Target, a bacterial DUF1905 domain-containing protein: MNNKTYEFIAEIKKVPDIDGAYIEFPYDIKQEFGKGRVKVSATFNGESYNGSLVNMGLKNEDGSICYIIGIRKDIRQKINKQVGEKIKVTIKERE

Starting nanobody: QVQLQESGGGLVQAGGSLRLSCAAAGRSVSSFSMGWFRQAPGKEREFVGTMYRISGSTYYADSVKGRFIISRDNAKNTVYLQMNSLKPEDTAVYYCAADLIEPDDDDDDYYWGQGTQVTVSS

Predicted structure:
């Protein structure tokens, strides 16, 4: 298990067709964790959230897989942020 | 939780077409990347294809590429597998699977349907 904590700024992106949102993970998770789906403990502007880094069909400009993590509406409301705004994200692998 | 129910299987002649349905209950299909797997007698379950939730793009196993098409109807909360140019080798039980876009406390990678039998006669 990787014990690194990743910290970065990301824009909240809209999930098409539903009231949902996600954050892009700016690192290669196969290189960082050795797998293509990773359970993580996240914070969004300090608000805790347990989720996963997953492939949902997005590509980076170089053609590599762009992995994402969802950000629930109740969390967006707690941190007073909406789609299009930037937030501070921390990510750490969890069991 | 999401419950998946496949339907539309049956007996079809080689070269024919069949459309499978996967109806979901409990949560919207638009919350998942939706996929299909199949298992022939005496073989391991194999990947058929998926439709990724956010991009909407599809990805297929080489054995079905160009013949099978995944589609979705959000109003009916249903995903389809259109199977064209069927071959006897396509004979299997077909399973619908849902992959989570948002985590719940369940650590399973997929939610599975119960399967529907497709038999392709020569």
């Amino acid at each position: 298990m990787n014990n690194k904590t990743y910290e970065f700024i990301a824009e909240i992106k809209k999930v098409p067709d539903i009231d949902g949102a996600y954050i892009e993970f700016p690192y290669d998770i196969k290189q960082e964790f050795g797998k293509g789906r990773v359970k993580v403990s996240a914070t969004f502007n300090g608000e805790s959230y347990n989720g996963s880094l997953v492939n949902m069909g997005l590509k980076n400009e170089d053609g590599s897989i762009c992995y994402i993590i969802g950000i629930r509406k109740d969390i967006r409301q707690k941190i007073n942020k909406q789609v299009g705004e930037k937030i501070k994200v921390t990510i750490k692998e969890r069991e | 939780q999401v419950q998946l129910q496949e339907s539309g299987g049956g007996l079809v002649q080689a070269g024919g077409s069949l459309r499978l349905s996967c109806a979901a209950a409990g949560r919207s299909v638009s919350s998942f990347s939706m996929g299909w797997f199949r298992q022939a007698p005496g073989k391991e379950r194999e990947f058929v294809g998926t439709m990724y939730r956010i991009s909407g793009s599809t990805y297929y196993a080489d054995s079905v590429k160009g013949r099978f098409i995944i589609s979705r109807d959000n109003a009916k909360n249903t995903v389809y597998l259109q199977m064209n140019s069927l071959k006897p080798e396509d004979t299997a039980v077909y399973y619908c699977a849902a992959d989570l876009i948002e985590p719940d406390d369940d650590d399973d990678d997929y939610y599975w349907g119960q399967g529907t039998q497709v038999t392709v006669s020569s």

The site spanned the target's loops at V15 to G20 and N55 to L58, the neighboring strands, and R37. The nanobody's CDR2 lay along target N55 to L58, while CDR3 placed I101 against target V15 and M56 and paired D99 and D109 with target R37. Both chains are numbered sequentially, without an antibody numbering scheme. All structures and binding verdicts here were computed, and none was checked by experiment. Each candidate was built on and compared with the template, the best design up to that point.

The first candidate changed S to M at position 55 in CDR2 and was predicted to bind worse. The serine had made a backbone hydrogen bond with target M56 and had both touched and hydrogen-bonded to target G57. The variant yielded no reliable pose, but a long side chain without a hydroxyl plausibly suited this close approach to the target's backbone poorly.

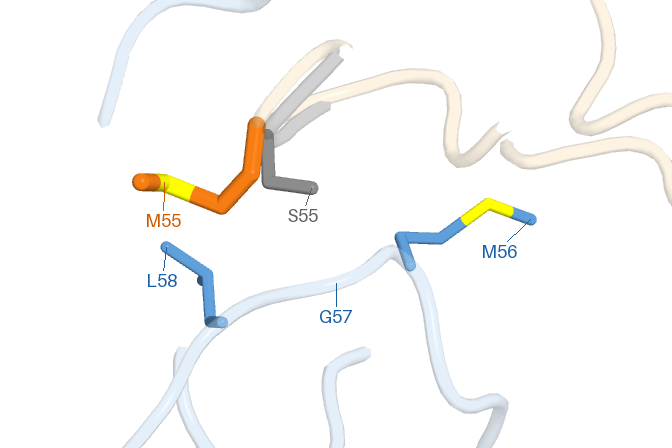
S to M at position 55 is shown by target M56, G57 and L58, with the old side chain gray, the new one orange and target residues blue. In every panel, a dashed line is a polar contact in that particular model; the text follows the consensus of the predictions, so the two can differ.

R to M at position 53, together with L to W at position 100, was disfavored by the calculation. Binder R53 had hydrogen-bonded to the backbone of target P16, while L100 only grazed target R37 and M56. Losing that bond or accommodating a bulky indole could have been responsible, and there was no trustworthy complex to distinguish them.

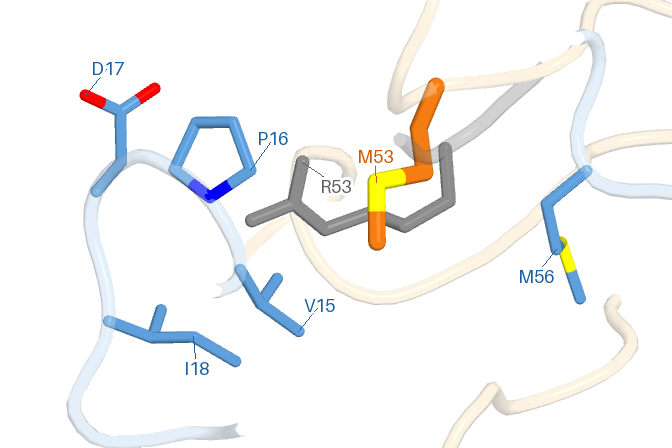
R to M at position 53 is shown with target V15 to I18 and M56.

With Y to A at position 52 and S to Y at position 55, predicted binding became far worse. The binder's Y52 ring had rested on target N55, M56 and G57. The model could not place this variant with confidence. Alanine would give up most of that packing surface, and a ring at 55 might crowd the same target loop.

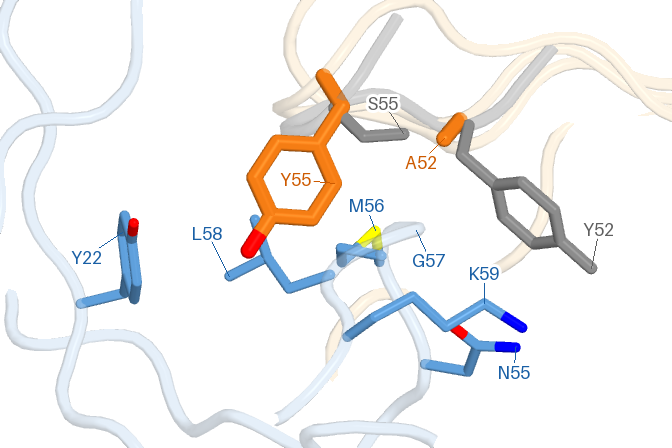
Y to A at position 52 and S to Y at position 55 are overlaid on the template's pose, with target Y22 and N55 to K59.

Y to Q at position 52 and I to T at position 54 were, as a pair, strongly disfavored by the calculation. Binder I54 had packed among target Y22, M56, L58 and I68, a largely hydrophobic patch. The pose was uncertain, but both substitutions put smaller, more polar groups where nonpolar surface had probably helped hold CDR2.

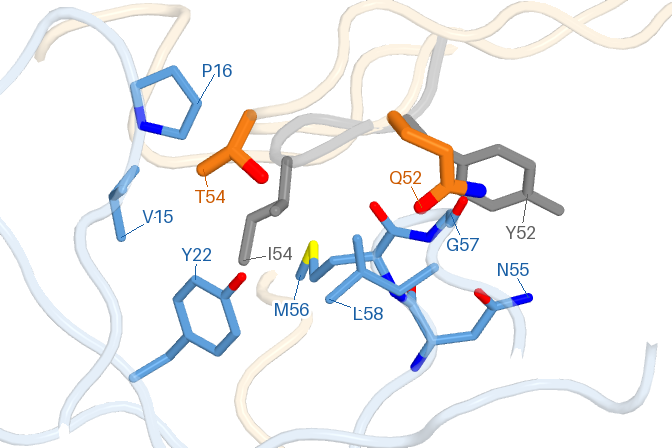
Y to Q at position 52 and I to T at position 54 are overlaid on the template's pose, near target Y22 and N55 to L58.

Next came Y to E at position 52 with S to D at position 57, which was predicted to bind worse. Binder S57 had only brushed target G57, so the lost ring was the more obvious suspect, although the added charges might also have hurt. No dependable pose emerged, and the starting nanobody remained the template.

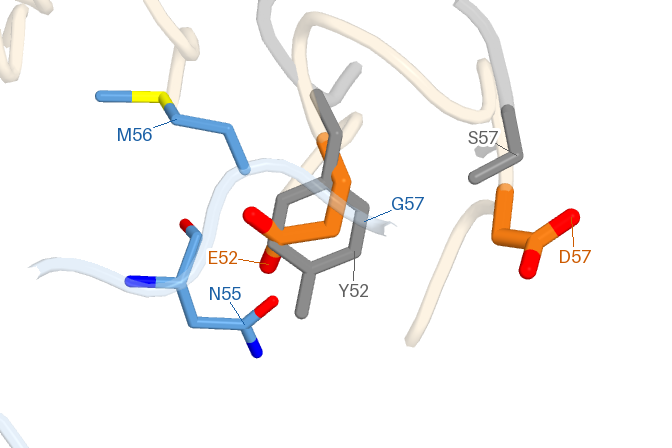
Y to E at position 52 and S to D at position 57 appear beside target N55, M56 and G57.

The candidate combining I to L at position 54 with D to H at position 99 was predicted to bind far better and became the template. Leucine kept the backbone hydrogen bond to target M56 and the packing on Y22, M56 and L58, while exchanging I68 for V15. In CDR3, histidine gave up the salt bridge to target R37 and packed on target V54 and M56, and binder D106 gained a hydrogen bond to target N50. A better fit around the hydrophobic patch was a reasonable inference, but neither substitution was tested alone.

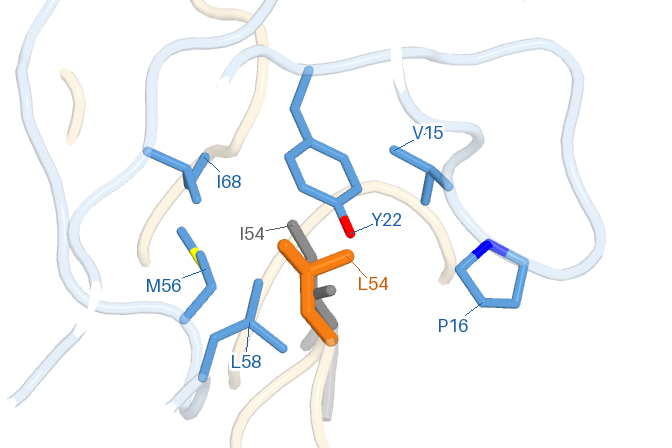
I to L at position 54 is shown among target V15, Y22, M56, L58 and I68.

M to S at position 34, paired with H to R at position 99, was favored by the calculation, and both were carried forward. Position 34, in CDR1, had no steady target contact before or after. Arginine retained the packing on target V54 and M56, presumably through its aliphatic stem, despite bringing a positive charge near target R37. Binder Y110 lost contact with R37, but D105 met target Y49 and D106 added packing and a backbone hydrogen bond with target N50. Those gains along the strand may have outweighed the repulsion.

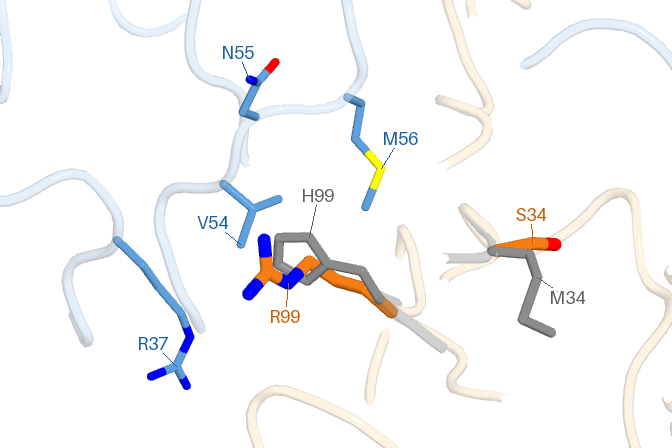
H to R at position 99 and M to S at position 34 are shown with target R37 and V54 to M56.

Changing S to L at position 30 gave a candidate predicted to bind better, which became the template. Serine had scarcely reached target V15 and I18, whereas leucine packed on I18, probably giving CDR1 a useful hydrophobic contact. Elsewhere, binder S33 met target M56, D106 packed on target R94, and R99 moved from target R37 toward G36. Binder L54 lost its contact with target V15, as did D105 with target Y49.

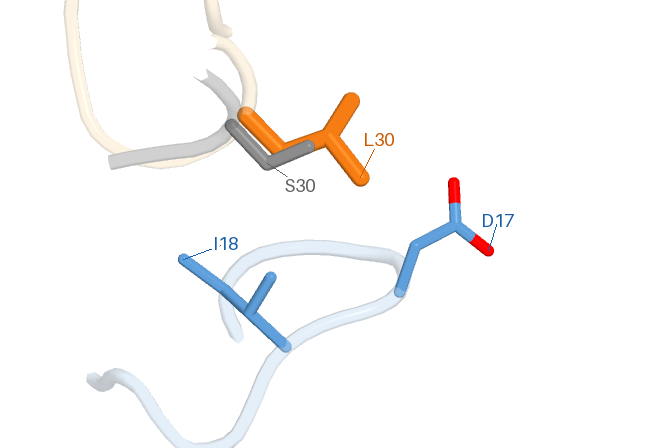
S to L at position 30 is shown beside target D17 and I18.

For Y to T at position 52 plus I to Y at position 101, the prediction was much worse binding. In the template, Y52 hydrogen-bonded to target N55 as well as covering that loop, and I101 packed on target V15 and M56. The variant had no credible pose. Threonine likely covered too little of the loop, and tyrosine may have been too large for the isoleucine's space.

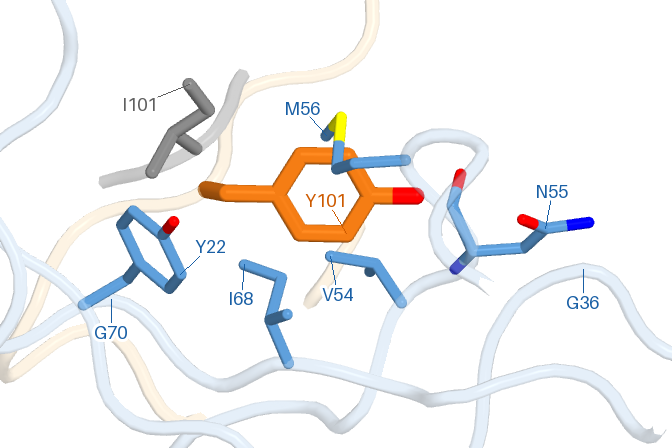
I to Y at position 101 is overlaid on the template's pose, near target Y22, V54, M56 and I68.

R to K at position 53 with P to K at position 103 was disfavored by the calculation. Binder K53 preserved the hydrogen bond to target P16 and added a salt bridge with D17. However, K103 brought like charge close to target R37, where the proline had only skimmed target Y49 and R72. Binder L30 also shifted from target I18 to D17, and S33 and D106 lost packing. The new salt bridge apparently could not offset these changes.

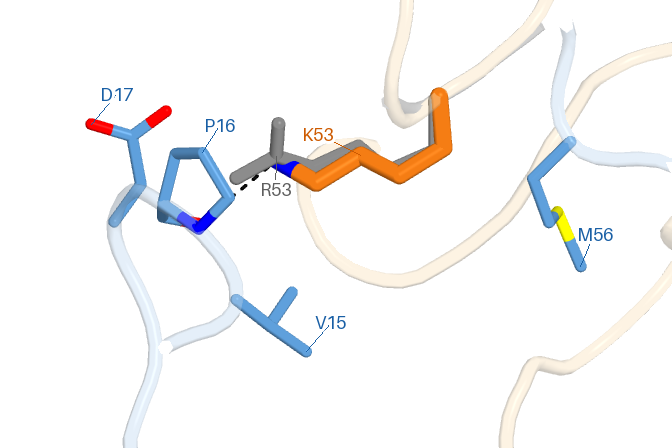
R to K at position 53 is shown with target V15, P16, D17 and M56.

A candidate carrying S to F at position 33 and D to Q at position 109 was predicted to bind far worse. Binder S33 had touched target M56 and D109 had touched target R37, and neither replacement held a steady contact. Binder L30 left target I18, and R99 slid from target G36 and V54 toward the like-charged R37. This suggested a displaced interface, which a new salt bridge from binder D104 to target R72 did not rescue.

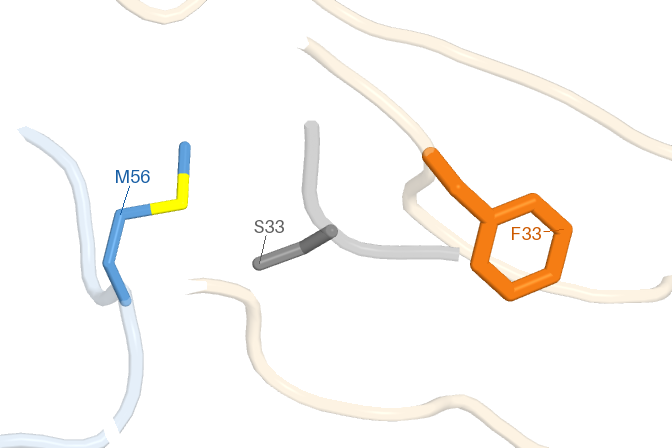
S to F at position 33 is shown near target M56.

L to R at position 54, accompanied by D to E at position 106, was heavily disfavored by the calculation. Binder L54 had occupied the hydrophobic patch, an unlikely home for a charge. D106 had packed on target N50 and formed a salt bridge with R94, an arrangement that a longer acid might disturb. With the pose unresolved, either explanation remained possible.

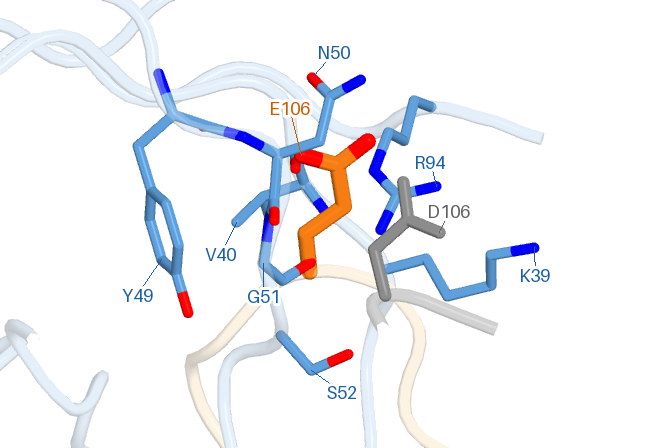
D to E at position 106 is overlaid on the template's pose, near target K39, Y49 to S52 and R94.

On its own, R to D at position 99 was predicted to bind much worse. Aspartate restored the salt bridge with target R37 but gave up the arginine's packing on target G36, V54 and M56. Packing also disappeared between binder L30 and target I18, S33 and target M56, and D106 and target R94. In this template, the charge pair seemed worth less than the contacts lost.

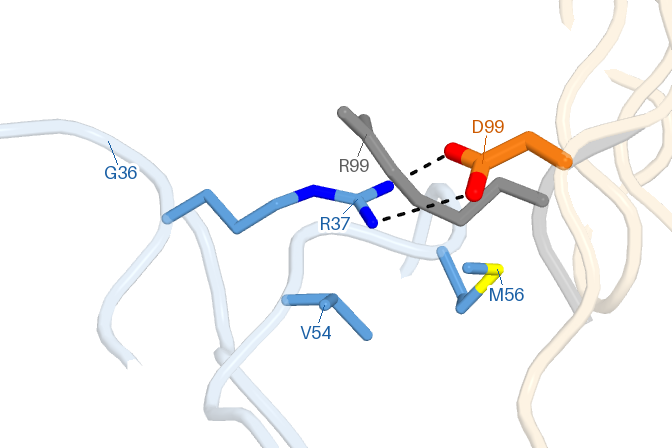
R to D at position 99 is shown with target G36, R37, V54 and M56.

When I to V at position 101 was combined with E to R at position 102, the calculation strongly disfavored the result. Binder E102 had packed on target G70 and R72 and formed a salt bridge with R76. No convincing pose was found, but charge reversal beside these arginines was a likely cost, and valine may also have loosened the packing on target V15 and M56.

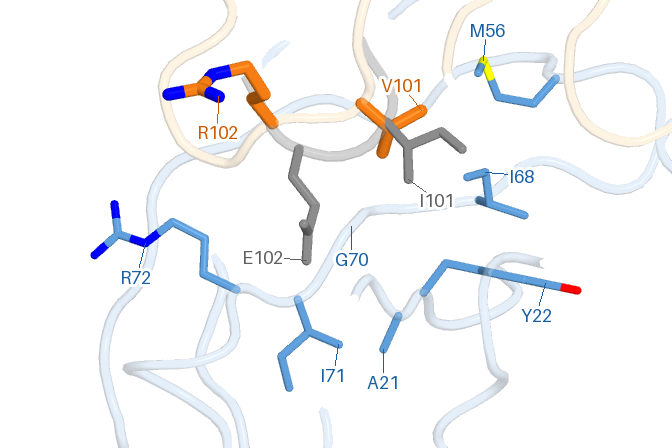
I to V at position 101 and E to R at position 102 are shown near target M56, I68, G70 and R72.

L to F at position 30 was predicted to bind far worse. The ring still packed on target I18 and also reached D17, while binder D106 lost its packing and salt bridge with target R94. The local contacts did not explain so large a drop, though the bigger residue may have shifted the nanobody enough to disturb CDR3.

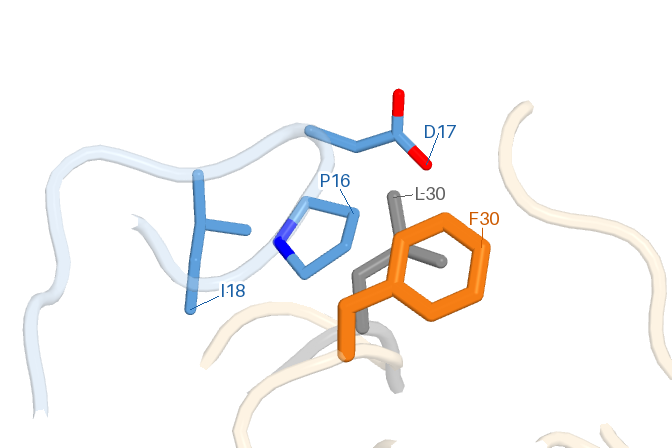
L to F at position 30 is shown beside target P16, D17 and I18.

R to A at position 53, together with R to D at position 99, was favored by the calculation and gave the new template. Alanine gave up the hydrogen bond to target P16 and only grazed M56. This time D99 both paired with target R37 and packed on M56. Binder L54 regained target V15, and D105 engaged target Y49 and the N50 backbone, although S33, D106 and D109 each lost some packing. Since D99 alone had been strongly disfavored in the same template, A53 accounted for the reversal, perhaps by giving CDR2 room to settle. It was not tested alongside R99.

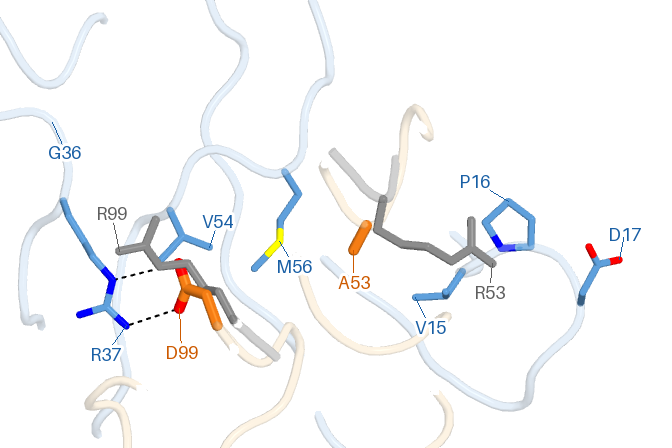
R to A at position 53 and R to D at position 99 are shown with target V15 to D17, R37, V54 and M56.

Making L to G at position 30 and Y to D at position 110 led to worse predicted binding. Glycine hardly reached target I18, and aspartate did not replace the tyrosine's packing on target R37, despite its complementary charge. Binder D108 also lost contacts with target R37, G51 and S52. Both ends of the interface appeared to loosen, and the two effects could not be separated.

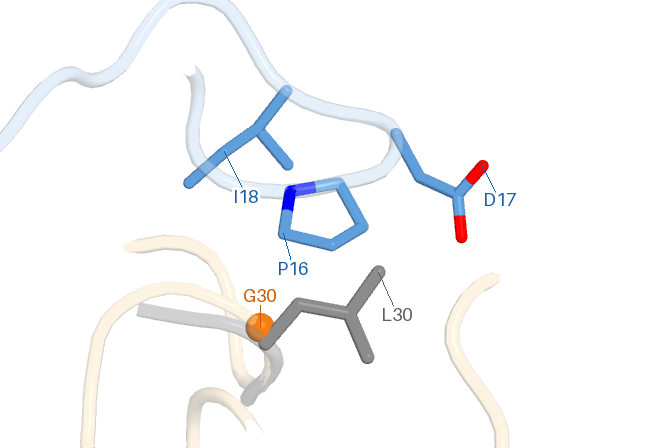
L to G at position 30 is shown beside target P16, D17 and I18.

S to M at position 31 left predicted binding about the same, so the template was retained. Methionine packed on target V15, I18 and G20, where serine had only brushed I18. Binder L30 gained contact with target D17 and D105 paired with target R72, but E102 lost its packing on target G20 and G70. The gains and losses seemed to cancel.

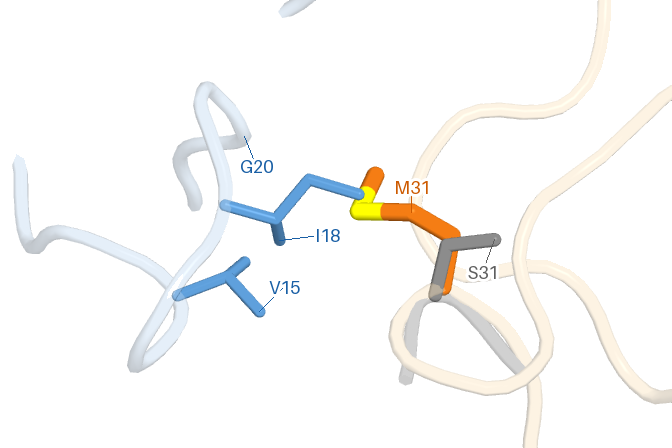
S to M at position 31 is shown with target V15, I18 and G20.

The best design overall differed from the start by L30, S34, A53 and L54, with position 99 back at aspartate. Its modelled interface was confident, and it was predicted to bind far better than the starting nanobody.

Final nanobody: QVQLQESGGGLVQAGGSLRLSCAAAGRSVLSFSSGWFRQAPGKEREFVGTMYALSGSTYYADSVKGRFIISRDNAKNTVYLQMNSLKPEDTAVYYCAADLIEPDDDDDDYYWGQGTQVTVSS

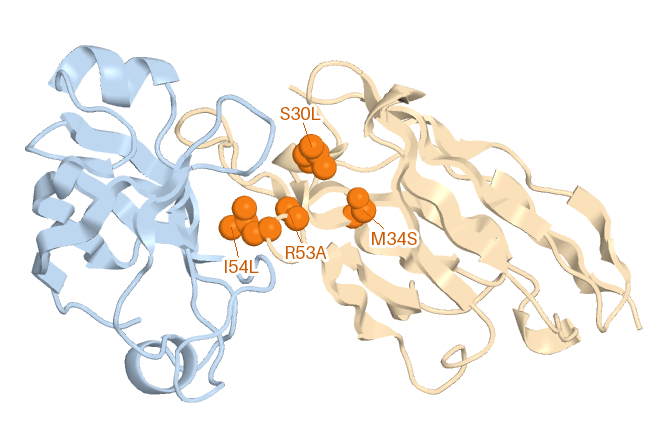
The final complex is shown with the target pale blue, the binder pale orange and the side chains that differ from the start as orange spheres.

The predictions favored a binder that enclosed target M56 and its hydrophobic neighbors. That meant an aromatic Y52 over the target loop, aliphatic L54 and I101 against the patch, and a small S55 hydrogen-bonding to the target's backbone. At binder position 30, leucine on target I18 did better than either serine or phenylalanine. Position 99 depended on its surroundings, with aspartate favored over the earlier arginine only when position 53 was also trimmed to alanine.

The rest of the modelled interface rested on an acidic CDR3 facing basic target residues: D99 with R37, E102 with R76, D106 and D108 with R94, and D109 with K39. This loop also hydrogen-bonded along target Y49 to S52, and its Y110 packed on target R37. The calculations argued against removing the ring at 52, making 54 polar or charged, enlarging 33 or 55, and putting positive charge at 102 or 103, although most of those warnings came from paired substitutions. They favored keeping the packing intact across all three binder loops over adding a salt bridge at its expense.